A binder for this site on a type II toxin-antitoxin RelE/ParE family toxin from Parabacteroides faces a mixed chemical problem. Hydrophobic side chains lie beside acidic ones along a helix, so it must cover greasy surface without stranding charges away from water. The structures and binding changes described here are computational predictions, not experimental observations.

Target sequence: MVTHLDWSAKARRNLNQIFVYYKKKSGQAAVRLFNKILDEAETLLIFPEAGKIEPLGEDMQICYRSLVIEKHFKLIYYSKNDAIRIVAIWDCRRNPSSFKQFVGK

Starting nanobody sequence: QVQLVESGGGLVQPRGSLRLSCAASGFPVSTAVMSWYRQAPGKEREMVSTILRGGGLTNYSDSVKGRFTISRDNAKNTVYLHMNSLKPEDTAVYYCNAGNLFIDPWGQGTQVTVSS

Predicted starting complex, target first:
């Protein structure tokens, strides 16, 4: 049974950057998107394999999964013991070649 | 100040029922994933049940499925664990936990003892 989500520093920064960007357009839209991202991430406590194995990370050491949120954001994560480590929030409109650098080191 | 206070524990006969309460202060329970854990003497703390923020999706450990029900009352800022068909194996200190990006408070626990 997965017991908690472990949000990385990068994932927290990604979430904050998304919030700040959308707040400039609409405070209500920013809050809705923020809560949607949190709600979707929390479903992983119950359905840890809900995200597909991420194709852009197939040759990386860690088996990353991704959960699509609001059409073009991906929550990038992997399972670690009884936790889900949320590594990043990826914008699918970005160049795919930057994925490994964005997620990895 | 963020705080959780459990109550409703006690001594109960096998096949009996109890309702535990977890009263929160300093934050709305609707903004956190709320969970019940338990720890029997000499054992590791284990998750019993969780209720997600949003739509109230719930999960249960295999040992309590069908016997326990977690629920949330946002107006009272309280989470409940309804325990039915209690067994001696359910004897433990029960802890309430809340979690989100910003907080991870724990209550001090409430003792549940099911006589054998």
């Amino acid at each position: 049974m997965v017991t908690h989500l472990d949000w990385s520093a990068k994932a927290r920064r990604n979430l904050n950057q998304i919030f700040v960007y959308y707040k400039k357009k609409s405070g209500q839209a920013a809050v809705r998107l923020f809560n949607k991202i949190l709600d979707e991430a929390e479903t992983l406590l119950i359905f840890p394999e809900a995200g597909k194995i991420e194709p852009l990370g197939e040759d990386m050491q860690i088996c990353y999964r991704s959960l699509v949120i609001e059409k073009h954001f991906k929550l990038i994560y992997y399972s670690k013991n009884d936790a889900i480590r949320i590594v990043a929030i990826w914008d699918c409109r970005r160049n795919p070649s930057s994925f490994k650098q964005f997620v990895g080191k | 100040q963020v705080q959780l206070v459990e109550s409703g524990g006690g001594l109960v006969q096998p096949r009996g029922s109890l309702r535990l309460s977890c009263a929160a202060s300093g934050f709305p329970v609707s903004t956190a994933v709320m969970s019940w854990y338990r720890q029997a003497p000499g054992k590791e703390r284990e998750m019993v049940s969780t209720i997600l923020r949003g739509g109230g999706l719930t999960n249960y450990s295999d040992s309590v499925k069908g016997r326990f029900t977690i629920s949330r009352d946002n107006a009272k800022n309280t989470v409940y664990l309804h325990m039915n068909s209690l067994k001696p194996e359910d004897t433990a200190v029960y802890y309430c936990n809340a979690g989100n990006l910003f907080i991870d408070p724990w209550g001090q626990g409430t003792q549940v003892t099911v006589s054998s």

Numbering runs sequentially along each chain, without an antibody scheme. Replacements are always in the nanobody, and the starting design serves as the current lead until a mutant displaces it.

## Mutant 1: L52A and L101Y

With L52A in CDR2 and L101Y in CDR3, the nanobody is predicted to bind far worse. Originally L52 rests against target E42, L45 and I46, while L101 meets target W7, R12 and L38. Alanine removes hydrophobic surface and tyrosine adds bulk, so either could hurt. The mutant has no reliable binding pose, leaving its new contacts unknown.

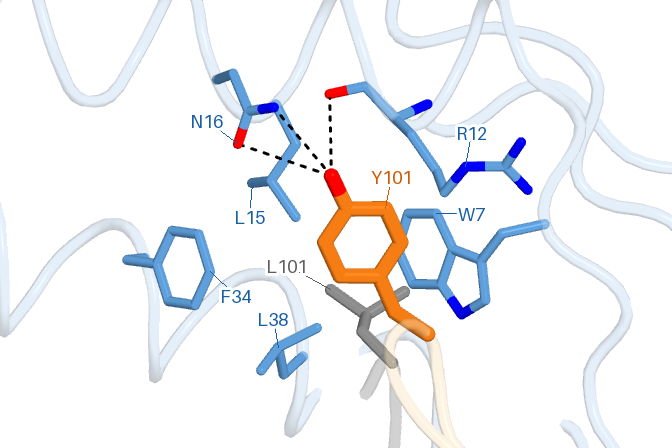
L101Y near target W7, R12 and L38, with the old side chain gray, the new one orange and target residues blue. Here and below, any dashes link polar atoms that lie close in one sampled model; the text follows the consensus of the predictions, so the two can differ.

## Mutant 2: N59L and F102K

N59L in CDR2 with F102K in CDR3 is predicted to bind much worse. N59 lies against target M1 and I46, and F102 grazes target F34. Leucine gives up side-chain hydrogen bonding and lysine brings charge near an aromatic ring, but with no trustworthy pose, blame stays unassigned.

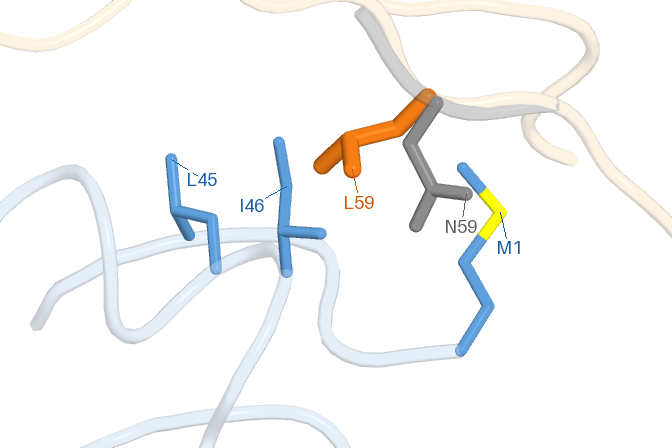
N59L, laid onto the earlier design's pose, near target M1, L45 and I46.

## Mutant 3: G54A and L57R

Predicted binding is far worse after the CDR2 replacements G54A and L57R, and the placement is uncertain. G54 only brushes target D39, as L57 does target I46. Such light contacts do not explain the loss, though removing glycine could strain the loop.

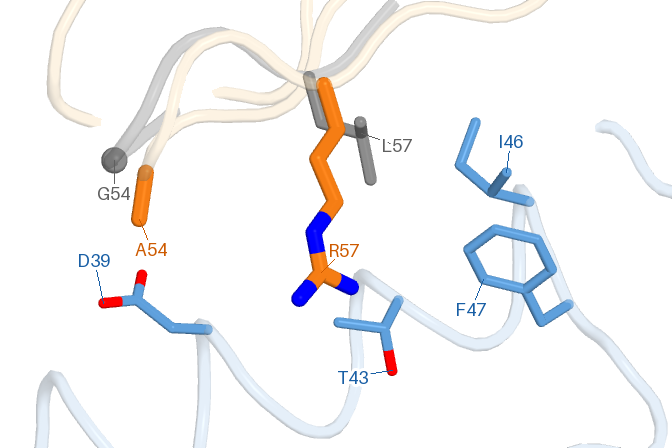
G54A and L57R near target D39, T43 and I46.

## Mutant 4: N59A and L101E

Combining N59A and L101E gives a mutant predicted to bind far worse, with no dependable pose. Alanine offers less surface to target M1 and I46. Glutamate might pair with target R12, but it would also bring charge beside W7 and L38, where shedding water is probably costly.

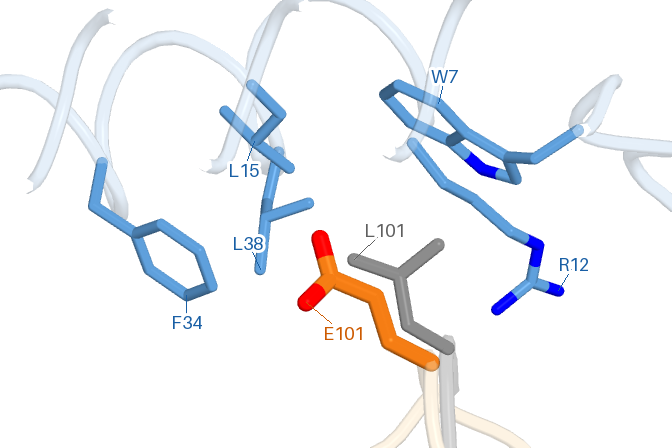
L101E, laid onto the earlier design's pose, near target W7, R12 and L38.

## Mutant 5: T50F and L57W

The CDR2 pair T50F and L57W is predicted to bind much worse. T50 has no consistent target contact, and L57 just reaches target I46. Two large rings could crowd the loop or the interface, though no convincing complex emerges to check this.

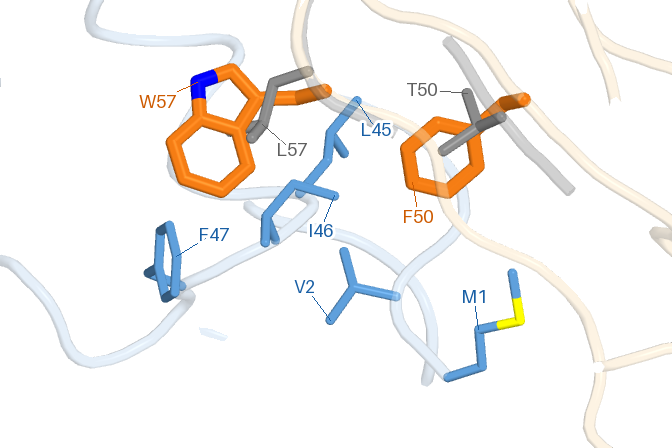
T50F and L57W near target M1, L45 and I46.

## Mutant 6: R53T and N59I

Far worse binding is predicted for R53T with N59I, both in CDR2, and the pose is unresolved. R53 forms a salt bridge with target D39, hydrogen-bonds to N35 and lies along L38 and E42. Threonine lacks that reach and charge, although the branched isoleucine facing target M1 and I46 may also contribute.

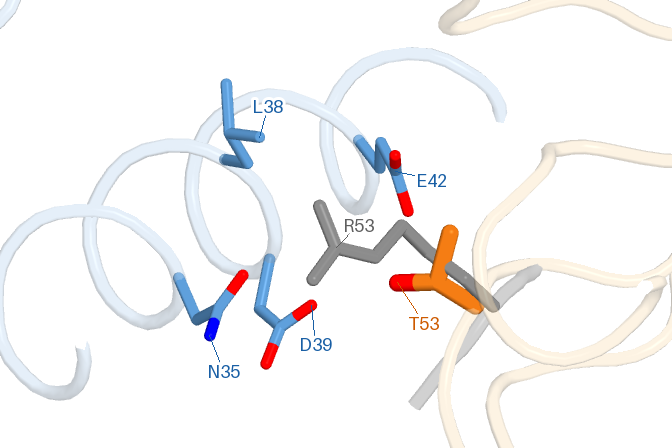
R53T, laid onto the earlier design's pose, near target N35, L38, D39 and E42.

## Mutant 7: L57R and L101F

L57R together with L101F is predicted to bind far worse, again without a credible pose. Phenylalanine stays hydrophobic but may fit target W7 and L38 less well than leucine. Arginine near target I46 also featured in mutant 3, so the ring cannot be singled out.

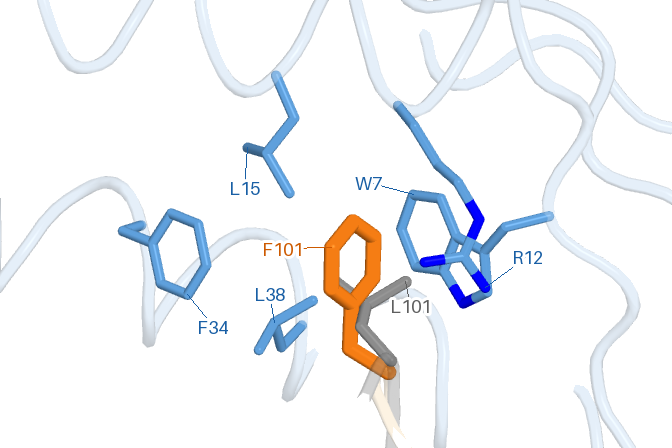
L101F near target W7, R12, F34 and L38.

## Mutant 8: L52I and G54Y

The mutant carrying L52I and G54Y is predicted to bind about as well as the current lead. I52 keeps leucine's contacts with target E42, L45 and I46 and adds T43, while Y54 settles against target D39. Nanobody R53 gains a backbone hydrogen bond to target E42, but N59 loses target I46. Gains and losses may cancel, and neither replacement is kept.

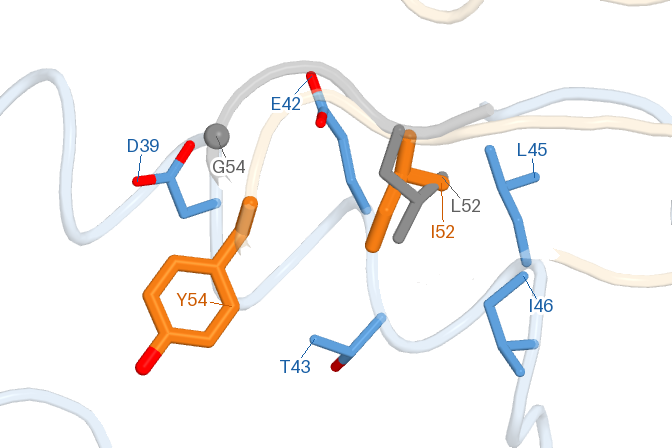
L52I and G54Y near target D39, E42, T43, L45 and I46.

## Mutant 9: V33Y and L52K

Pairing V33Y in CDR1 with L52K, the mutant is predicted to bind much worse and cannot be placed reliably. V33 and L52 both cover target E42 and L45. Tyrosine may be too large here, and lysine, although opposite in charge to E42, is a poor match for L45 and I46.

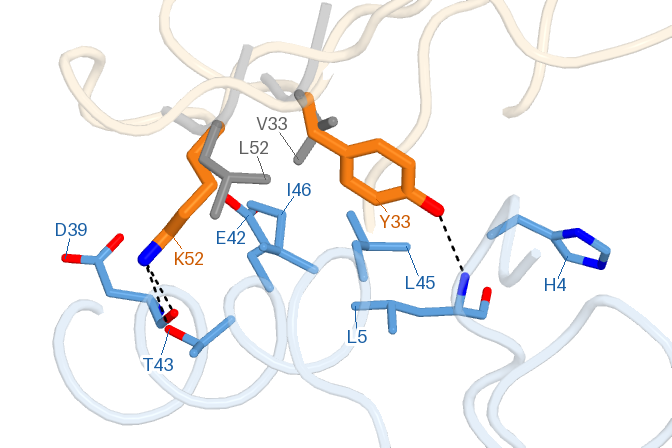
V33Y and L52K near target E42, L45 and I46.

## Mutant 10: V33I and L52F

With V33I and L52F, predicted binding is far worse and the pose is in doubt. Both replacements preserve hydrophobicity while adding volume over target E42 and L45. This suggests that shape matters here as well as greasiness, without showing which position objects.

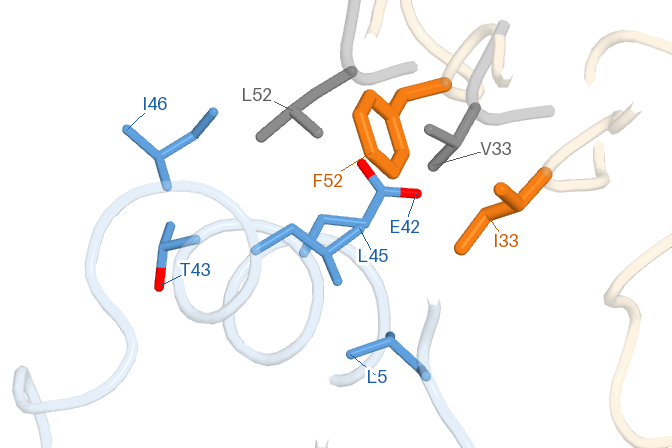
V33I and L52F near target E42, L45 and I46.

## Mutant 11: L52R and F102P

L52R plus F102P is predicted to bind far worse, with no secure placement. Arginine puts charge where leucine covers target L45 and I46. Proline removes the ring that skims target F34 and may also distort CDR3.

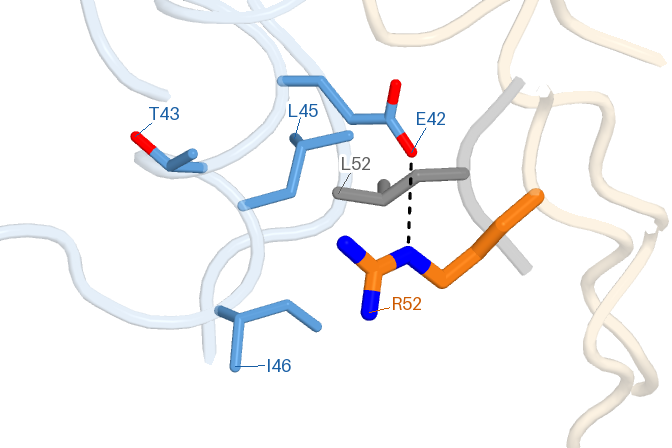
L52R near target E42, T43, L45 and I46.

## Mutant 12: T50R and N59R

Much worse binding is predicted for T50R with N59R, and the complex is poorly defined. Of the original pair, only N59 steadily touches the target, at M1 and I46. Two long cations may repel each other beside a surface offering little compensating charge.

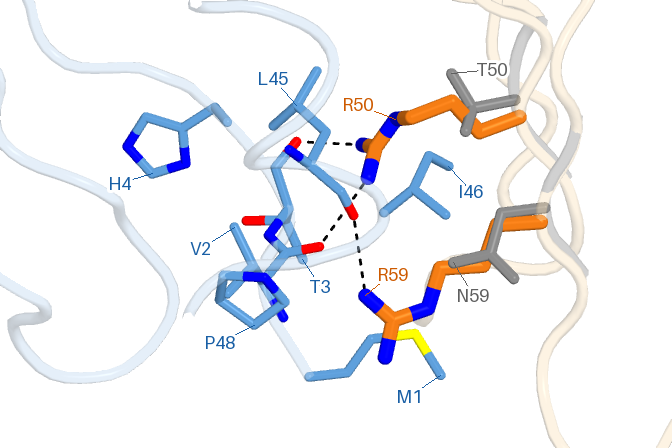
T50R and N59R near target M1, L45 and I46.

## Mutant 13: V33I and L101G

The V33I and L101G mutant is predicted to bind far worse and lacks a reliable pose. Glycine could in principle keep the backbone hydrogen bond from position 101 to target R12, but has no side chain to cover W7 and L38. V33I, facing target E42 and L45, remains a suspect too.

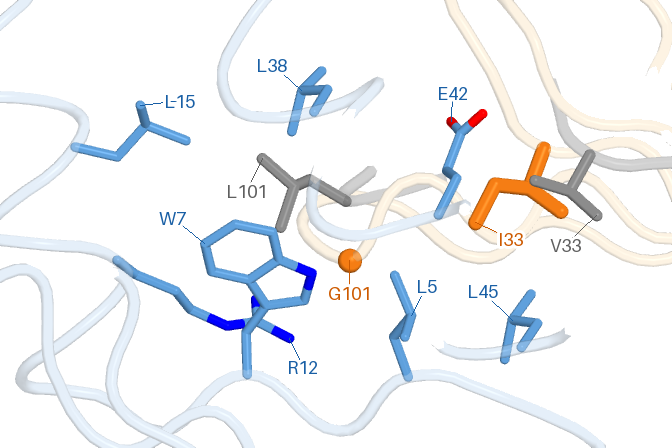
V33I and L101G near target W7, R12, L38, E42 and L45.

## Mutant 14: T58G and F102M

After T58G in CDR2 and F102M in CDR3, the nanobody is predicted to bind much worse, in no clear orientation. T58 and F102 make only glancing contact with target I46 and F34, respectively. That leaves the loss unexplained, though they may support the nanobody's own loops.

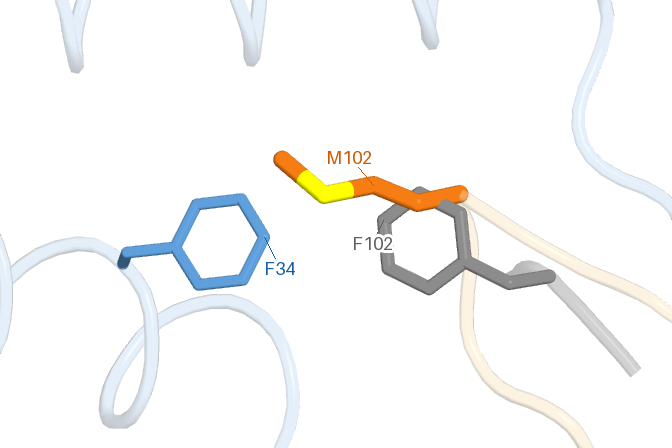
F102M near target F34.

## Mutant 15: G54P and T58D

G54P with T58D is also predicted to bind far worse, with an uncertain pose. The original residues scarcely reach target D39 and I46. Proline might bend the CDR2 turn beside R53, and aspartate adds negative charge near an already acidic helix.

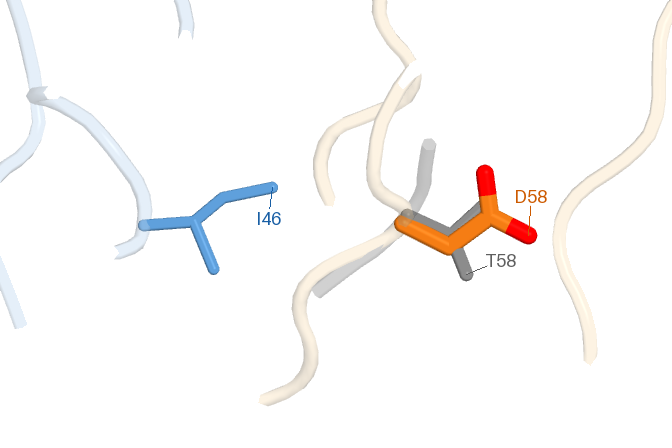
T58D, laid onto the earlier design's pose, near target I46.

## Mutant 16: L52I and G99R

Combining L52I with G99R in CDR3 yields a mutant predicted to bind better. G99 has no steady target contact, whereas R99 reaches target H4. As in mutant 8, I52 adds target T43, R53 gains a backbone hydrogen bond to target E42, and N59 loses target I46.

Those shared shifts probably follow from isoleucine. The difference between the two mutants could reflect the added H4 contact or the absence of Y54, since neither replacement is tested alone. Both L52I and G99R carry forward into the current lead.

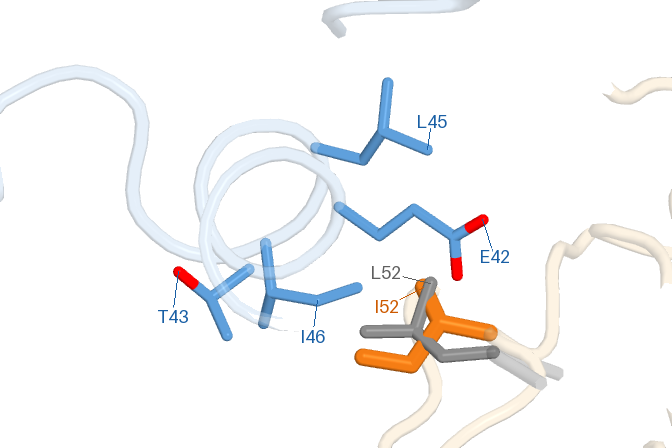
L52I near target E42, T43, L45 and I46.

## Mutant 17: T31S and T50L

Adding T31S in CDR1 and T50L in CDR2 gives a design predicted to bind better than the current lead. Position 31 has no steady target contact before or after. T50 by now grazes target M1 and I46, whereas L50 sits against M1 and L45. Elsewhere, L101 gains target F34 and I52 loses target T43.

Leucine plausibly fills hydrophobic space that threonine leaves open, although an indirect effect of serine cannot be excluded. Both replacements are kept.

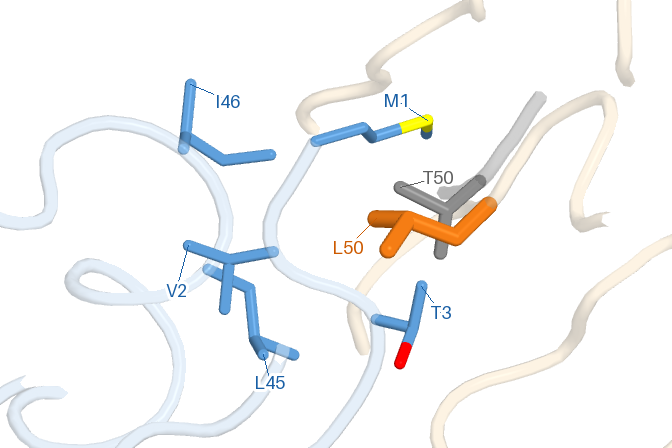
T50L near target M1, L45 and I46.

## What the target asks of a binder

The best design overall carries T31S, T50L, L52I and G99R. It is predicted to bind far better than the start, and its modelled interface is well defined.

Final sequence: QVQLVESGGGLVQPRGSLRLSCAASGFPVSSAVMSWYRQAPGKEREMVSLIIRGGGLTNYSDSVKGRFTISRDNAKNTVYLHMNSLKPEDTAVYYCNARNLFIDPWGQGTQVTVSS

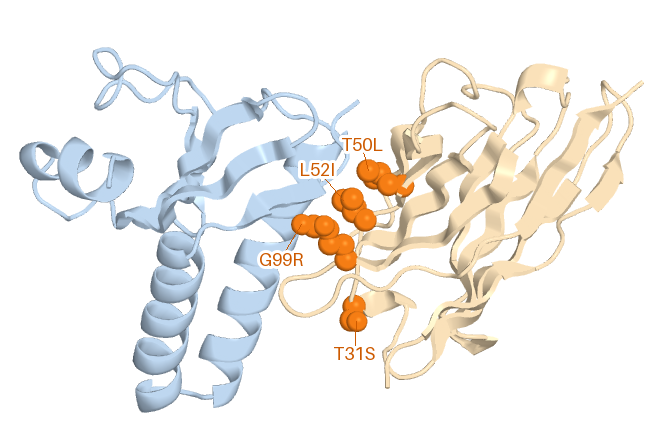
The final complex, with the target pale blue, the nanobody pale orange and side chains that differ from the start as orange spheres.

The predictions favor moderately sized aliphatic side chains across the target's hydrophobic surface. Nanobody V33, L50 and I52 converge on target L45, with I52 and L57 covering I46. Framework M47 meets target M1 and T3, and L50 and N59 also touch M1. In CDR3, L101 covers target W7, F34 and L38 while its backbone hydrogen-bonds to R12.

Long, positive side chains suit particular places. Nanobody R53 forms salt bridges with target D39 and E42, and R99 extends the interface to target H4.

The predictions argue against charges or aromatic rings at positions 50, 52, 57 and 101, against shrinking 52, 53 or 101, and against enlarging 33. They also favor leaving N59 and the lightly contacting T58 and F102 alone. Because every mutant carries two replacements, these warnings describe patterns rather than the cost of any single change.